Fitting a nanobody to an acid-rimmed helical surface

The site poses a mixed chemical problem: two helices present aromatic and aliphatic side chains among glutamates and aspartates. A binder must cover the nonpolar surface without stranding carboxylates away from water or a polar partner. The target is a bacterial protein containing a tRNA uridine(34) hydroxylase N-terminal domain. All structures and effects here are computed, each outcome reflecting a prediction of interface quality rather than a measurement.

Target: MEKQYRVLLYYQYVPIEDPETFTAEHLAFCKELGLLGRILVSAEGLNGTVSGTIEQTDKYMQALKEDPRFASMPIKIDEADGHAFKKCTSVIGMN

Starting nanobody: QVQLQESGGGLVQAGGSLRLSCAASGSVFIIFLMGWYRQAPGKEREFVAGISRIGRTKYADSVKGRFTISRDNAKNTVYLQMNSLKPEDTAVYYCAVSTGFRSSVSRMRESDMNYWGQGTQVTVSS

Folding the sequences together gives this model.
Amino acid sequence: MEKQYRVLLYYQYVPIEDPETFTAEHLAFCKELGLLGRILVSAEGLNGTVSGTIEQTDKYMQALKEDPRFASMPIKIDEADGHAFKKCTSVIGMN
Amino acid sequence: QVQLQESGGGLVQAGGSLRLSCAASGSVFIIFLMGWYRQAPGKEREFVAGISRIGRTKYADSVKGRFTISRDNAKNTVYLQMNSLKPEDTAVYYCAVSTGFRSSVSRMRESDMNYWGQGTQVTVSS
Repeated sequence: MEKQYRVLLYYQYVPIEDPETFTAEHLAFCKELGLLGRILVSAEGLNGTVSGTIEQTDKYMQALKEDPRFASMPIKIDEADGHAFKKCTSVIGMN
Repeated sequence: QVQLQESGGGLVQAGGSLRLSCAASGSVFIIFLMGWYRQAPGKEREFVAGISRIGRTKYADSVKGRFTISRDNAKNTVYLQMNSLKPEDTAVYYCAVSTGFRSSVSRMRESDMNYWGQGTQVTVSS
């Protein structure tokens, strides 16, 4: 069976100076890519679980790698077939 | 790799207008922040205006109400409409972008901008 999707899980404790702006821009980016999931952002870091196709998750991980705060952040990657990402999902930011 | 191409600079009389453009090309990742900085002779480079991918803007106090920044995400292009120009606006204007999540339009630090244009001269005569 050929898997076409991934679930990414990640957490990083790192200062985020303007978490409200970060959240709004990050949520817009994830929606632009077509990712689903939940991303919690605070001044102390971020904690996320997102799913998408191989291409979508590759682009997302590449964008995280461009930020020195997240370039070495461990990302847990689970592979899934086409139906696994139909779980309840949302892209959310910090309030 | 990102290359930035500025255009629209030149000589203009005080009270006049110019529109600067900057197009990003090359092997482009997602561009989160785009902005303009300027440097007059003998002075440090200073922030002029910035715009985020979702359209949030920030302006230096010295240009508020006179300059308008905008962007076209499909073209990876940022614009600076400069109205009511003063001799004090004379400077080399630099386009800069950030491709990382280190973006906060509220701060627009030079260290957060990882690609820079070569600059375009704006000269405002009295």

Numbering runs sequentially along each chain, not by an antibody scheme. Substitutions are always in the binder, and each variant is compared with the working design, the best so far.

1. Arg107 to Ser, in CDR3, leaves predicted affinity about level. The arginine's salt bridge to target Glu17 disappears, and serine finds no steady partner. That ion pair seems dispensable, perhaps because binder Arg109 also pairs with Glu17. The starting design stays.

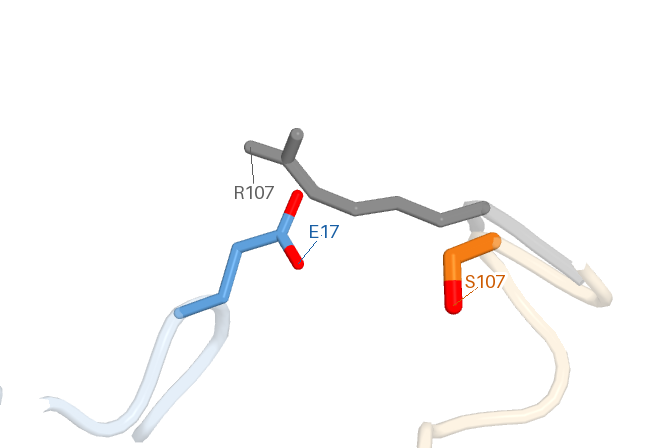
Arg107 to Ser beside target Glu17, with the old side chain gray, the new one orange and target residues blue. Here and below, any dashes link polar atoms that lie close in one sampled model; the description keeps to bonds found in a majority of the models.

2. With Arg53 to Tyr, in CDR2, predicted affinity falls. Arginine forms a salt bridge with target Glu32, which neutral tyrosine cannot reproduce. The variant has no reliable placement, so blaming the lost charge is an inference. Arg53 stays.

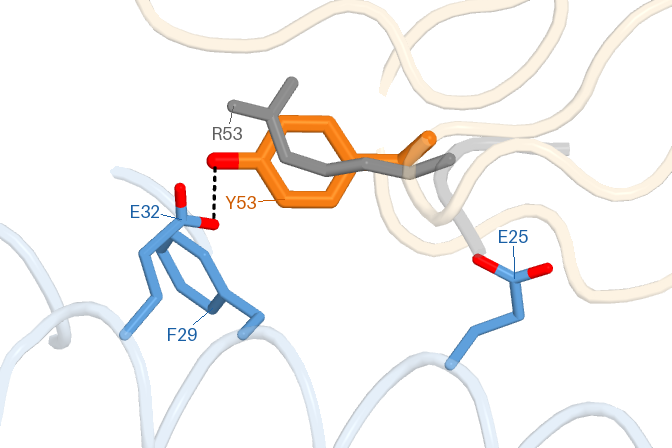
Arg53 to Tyr with target Glu25, Phe29 and Glu32.

3. Ile54 to Phe, also in CDR2, raises predicted affinity. Isoleucine lies against target Ala24 and Glu25; phenylalanine gives up Ala24 and a backbone hydrogen bond to Glu25, but spans Glu25, Ala28 and Phe29. The ring probably covers this helix face better, while binder Thr99 gains contact with target Glu66. This becomes the working design.

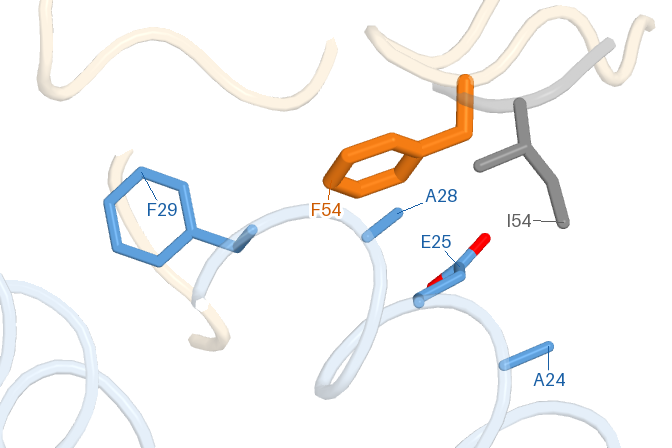
Ile54 to Phe with target Ala24, Glu25, Ala28 and Phe29.

4. Lys58 to Asn, in CDR2, has little effect on predicted affinity. Neither side chain steadily contacts the target, so the charge here probably matters little. The working design keeps lysine.

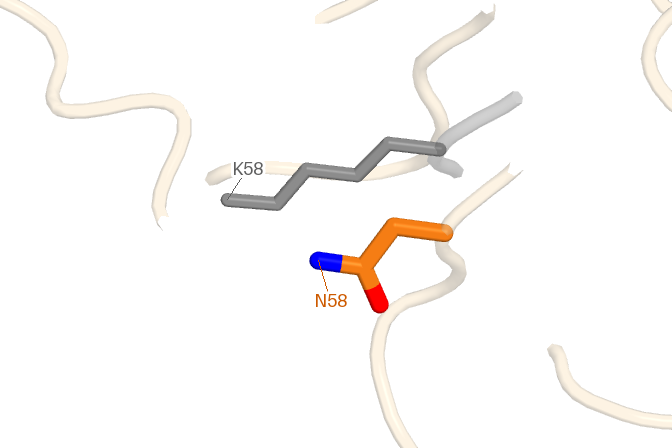
Lys58 to Asn, with no target residue near enough to draw.

5. Thr99 to Asn and Gly100 to Ile, together in CDR3, make predicted affinity fall sharply. Threonine hydrogen-bonds to target Glu66, and glycine grazes Ala63 and Glu66. Asparagine may misplace that bond, or isoleucine may crowd the helix, but the variant's position is too uncertain to tell. Both are discarded.

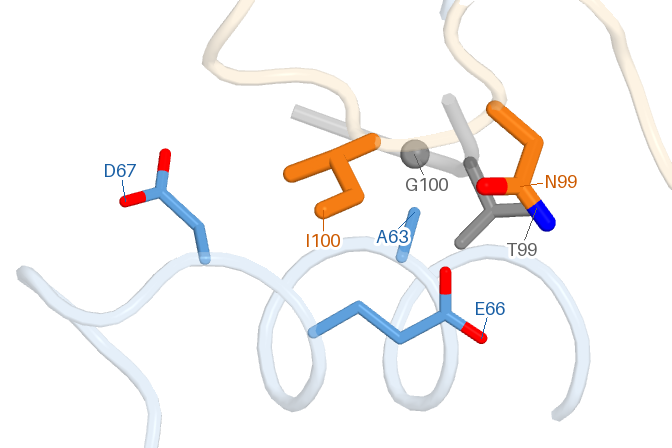
Thr99 to Asn and Gly100 to Ile with target Ala63, Glu66 and Asp67.

6. Predicted affinity rises with Ser104 to Ile and Val105 to Ile, in CDR3. Neither old residue has a steady contact in the working design. Ile104 now meets target Asp18, Thr21 and Phe22, while Ile105 rests against Glu25. The larger side chains plausibly extend the buried surface, though their shares cannot be separated. Both enter the working design.

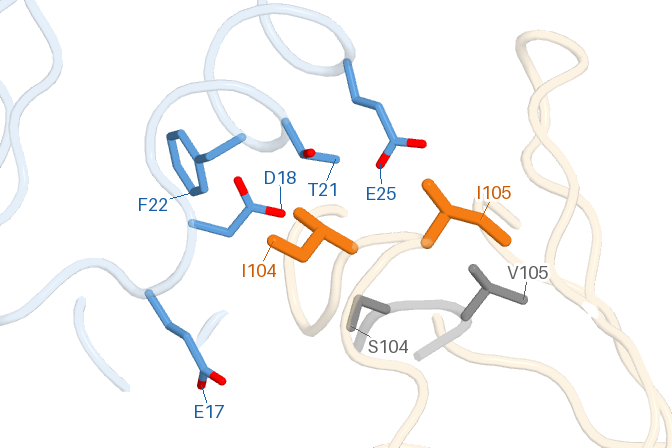
Ser104 to Ile and Val105 to Ile with target Glu17, Asp18, Thr21, Phe22 and Glu25.

7. Arg107 to Asn leaves predicted affinity essentially unchanged. The arginine now sits near the like charge of target Arg69, whereas asparagine just brushes Glu17. Removing that possible repulsion brings no clear benefit, and the position again looks tolerant. Arginine remains.

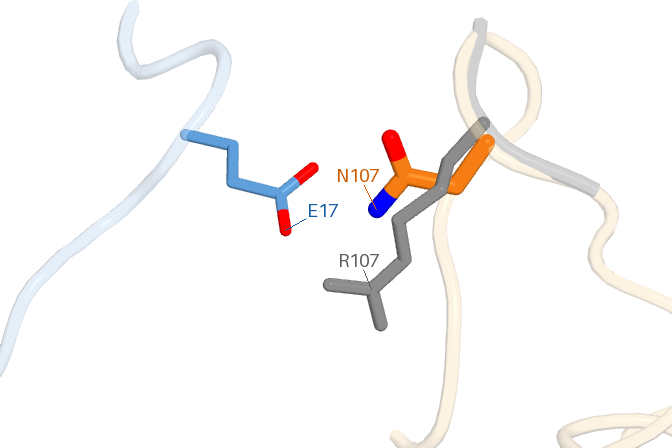
Arg107 to Asn beside target Glu17.

8. Combining Thr99 to Ile with Arg102 to Asp, in CDR3, lowers predicted affinity steeply. Both original residues engage target Glu66, threonine by a hydrogen bond and arginine by a salt bridge and a bond to its backbone. Isoleucine lacks the hydroxyl and aspartate could repel the glutamate, so either might be responsible. No dependable binding geometry emerges, and neither is kept.

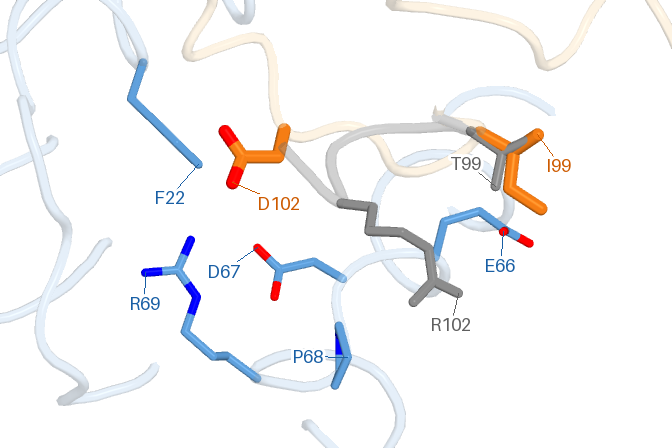
Thr99 to Ile and Arg102 to Asp, laid onto the earlier design's pose, with target Phe22, Glu66, Asp67, Pro68 and Arg69.

9. For Phe32 to Tyr in CDR1 with Phe101 to Tyr in CDR3, predicted affinity falls a long way. Binder Phe32 contacts target Phe29 and Ala63, while Phe101 nestles between the helices among target His26, Phe29, Tyr60, Ala63 and Leu64. An added hydroxyl could be costly to bury at either position, but the model cannot place this variant convincingly. Both phenylalanines stay for the next variant.

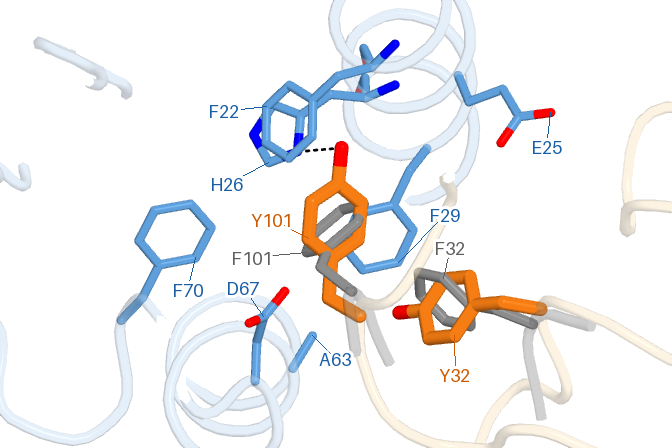
Phe32 to Tyr and Phe101 to Tyr with target Phe22, Glu25, His26, Phe29, Ala63, Asp67 and Phe70.

10. Arg109 to Glu, in CDR3, hardly moves predicted affinity. The salt bridge to target Glu17 goes, and glutamate makes no steady contact. Binder Arg56 gains a bridge to target Glu25, which may compensate, or the Glu17 pairing may simply be worth little. The working design is unchanged.

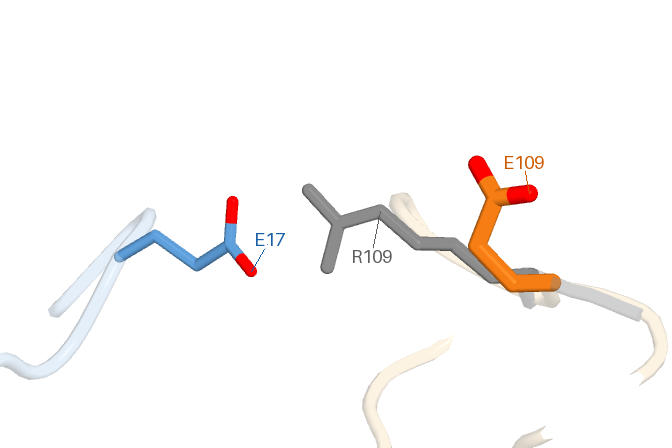
Arg109 to Glu beside target Glu17.

11. Ile105 to Arg brings a large fall in predicted affinity. The side chain leaves target Glu25 to form a salt bridge with Asp18. Meanwhile binder Phe101 and Arg102 lose their hydrogen bonds to the backbone of target Ala63 and Glu66, respectively. The new ion pair seems to come at the cost of CDR3's seating, and isoleucine is retained.

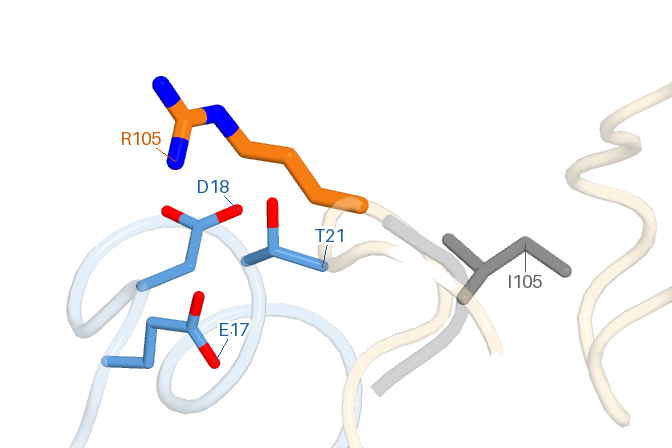
Ile105 to Arg, with the old binder laid onto the new pose, near target Glu17, Asp18 and Thr21.

12. When Arg56 to Ser in CDR2 accompanies Arg109 to Pro, predicted affinity falls markedly. Arg56 skims target Ala24 and Glu25, Arg109 pairs with Glu17, and neither replacement holds a contact. Since Glu109 is tolerated, the lost bridge alone is an unlikely cause; proline may distort the loop, or Arg56 may matter more than it appears. Neither is adopted.

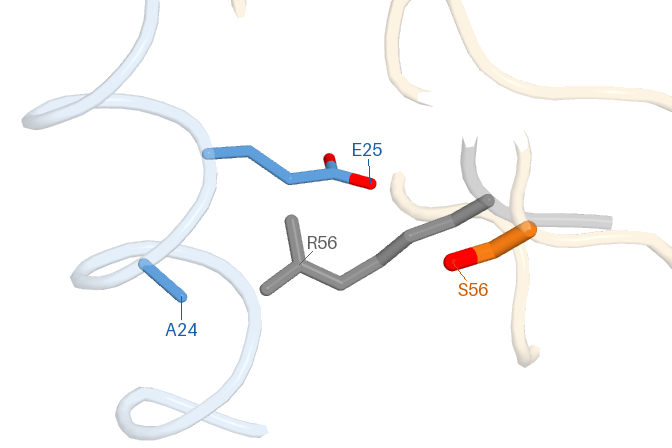
Arg56 to Ser with target Ala24 and Glu25.

13. Predicted affinity falls with Arg102 to Leu. The salt bridge and backbone hydrogen bond to target Glu66 give way to glancing contacts with Asp67, Pro68 and Arg69. Binder Ile104 also loses target Thr21 and Phe22, suggesting that the arginine helps position the loop. It stays.

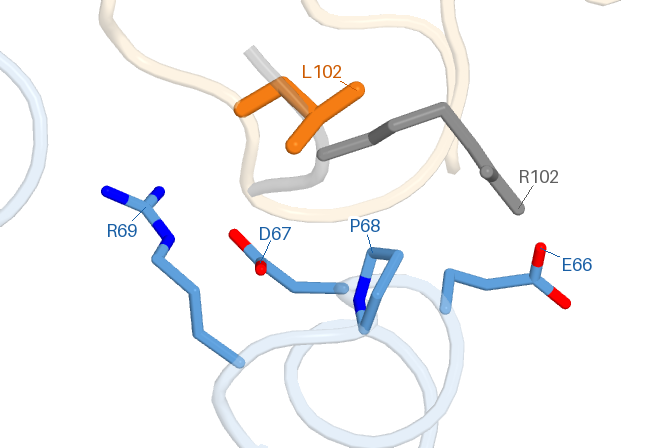
Arg102 to Leu with target Glu66, Asp67, Pro68 and Arg69.

14. Ser106 to Leu plus Asn114 to Leu, both in CDR3, sends predicted affinity far down. Serine hydrogen-bonds to target Asp18, asparagine lies at the fringe of Glu66, and neither leucine finds a steady partner. Binder Ile30 also loses target Gln62, Ala63 and Glu66. The lost hydrogen bond or a reshaped loop could be responsible, and the pair is dropped.

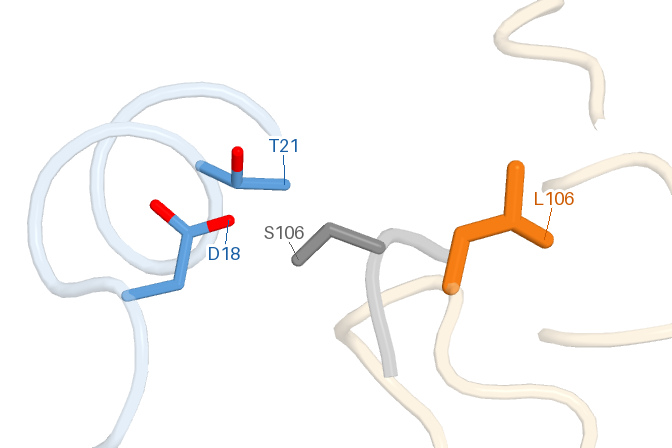
Ser106 to Leu with target Asp18 and Thr21.

15. After Ile104 to Thr, predicted affinity is much the same. Threonine keeps target Thr21 and Phe22 and exchanges Asp18 for Glu25. A smaller branched side chain apparently suffices, even with a hydroxyl. The working design keeps isoleucine.

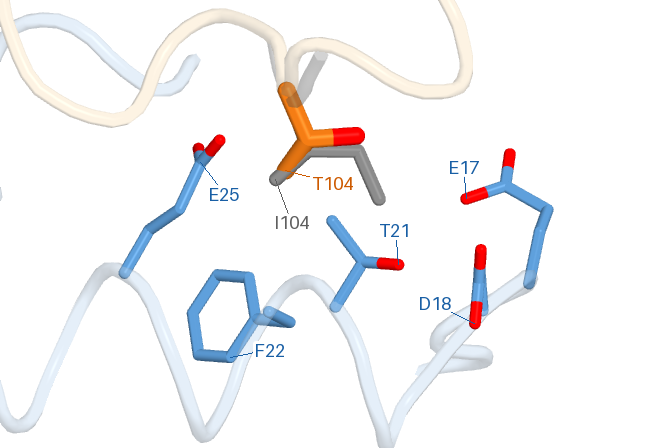
Ile104 to Thr with target Glu17, Asp18, Thr21, Phe22 and Glu25.

16. Phe32 to Val makes predicted affinity rise. Valine still touches target Phe29 but no longer reaches Ala63, and binder Arg53 gains packing against target Glu32. Less bulk may let the neighboring loops settle, though the contacts do not fully explain the gain. Valine joins the working design.

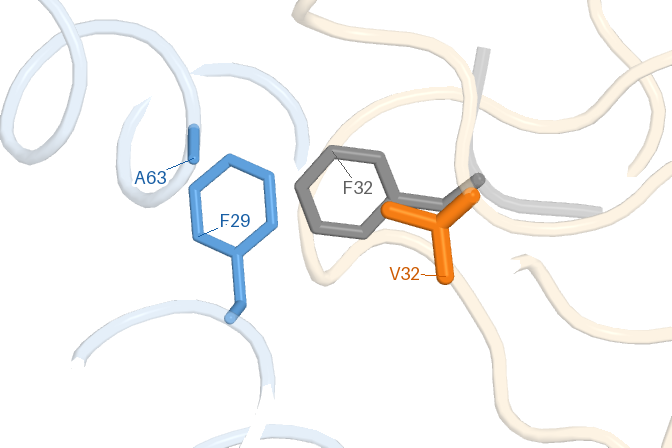
Phe32 to Val with target Phe29 and Ala63.

17. With Arg102 to Lys, predicted affinity falls heavily. Arginine lies along target Glu66 and hydrogen-bonds to its backbone, while the lysine variant has no trustworthy docking. As leucine also lowers the prediction, the arginine's reach and guanidinium group probably matter beyond charge alone. Arg102 is kept.

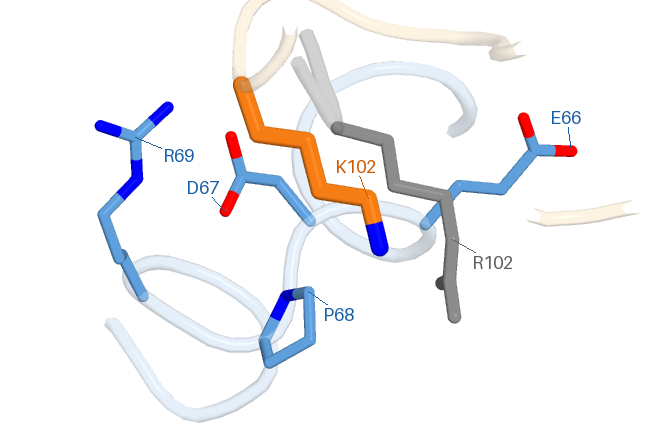
Arg102 to Lys with target Glu66, Asp67, Pro68 and Arg69.

The best design overall is variant 16, carrying Phe32 to Val, Ile54 to Phe, Ser104 to Ile and Val105 to Ile. Its predicted affinity is far above that of the starting design, and its modelled interface is moderately confident.

Final nanobody: QVQLQESGGGLVQAGGSLRLSCAASGSVFIIVLMGWYRQAPGKEREFVAGISRFGRTKYADSVKGRFTISRDNAKNTVYLQMNSLKPEDTAVYYCAVSTGFRSIISRMRESDMNYWGQGTQVTVSS

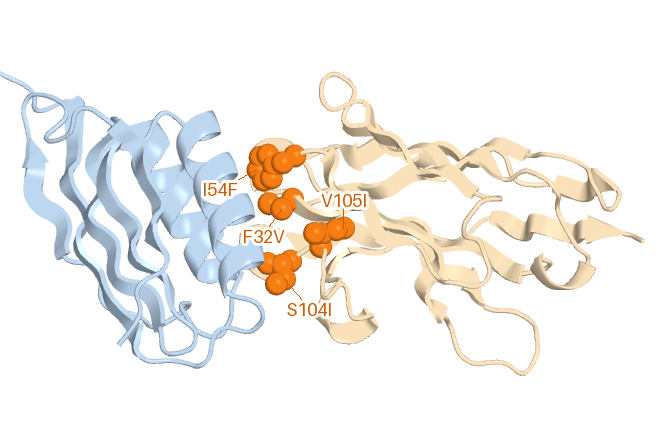
The final complex, with the target pale blue, the binder pale orange and side chains that differ from the start as orange spheres.

The predictions favor a nonpolar center held by well-placed polar groups. Binder Phe101 occupies the groove between the helices, Phe54 covers target Ala28 and Phe29, and a compact valine suits binder position 32. Branched side chains extend the interface: Ile or Thr at binder position 104 against target Thr21 and Phe22, and Ile at 105 against target Glu25.

At the rim, the predictions favor binder Arg53 facing target Glu32 and Arg102 at target Glu66. The hydrogen bonds from binder Thr99 to target Glu66 and Ser106 to target Asp18 look worth keeping, although these residues, like Phe101, are changed only in pairs. Binder positions 58 and 107 appear tolerant, as is 109 to charge reversal.

They disfavor replacing Arg102, even with lysine, and putting arginine at 105 despite the nearby acids. Paired changes also counsel caution with tyrosine at 32 or 101, bulk at 100, serine at 56, proline at 109 and leucine at 106 or 114. On this acidic surface, a positive charge appears useful only where its geometry fits the packing around it.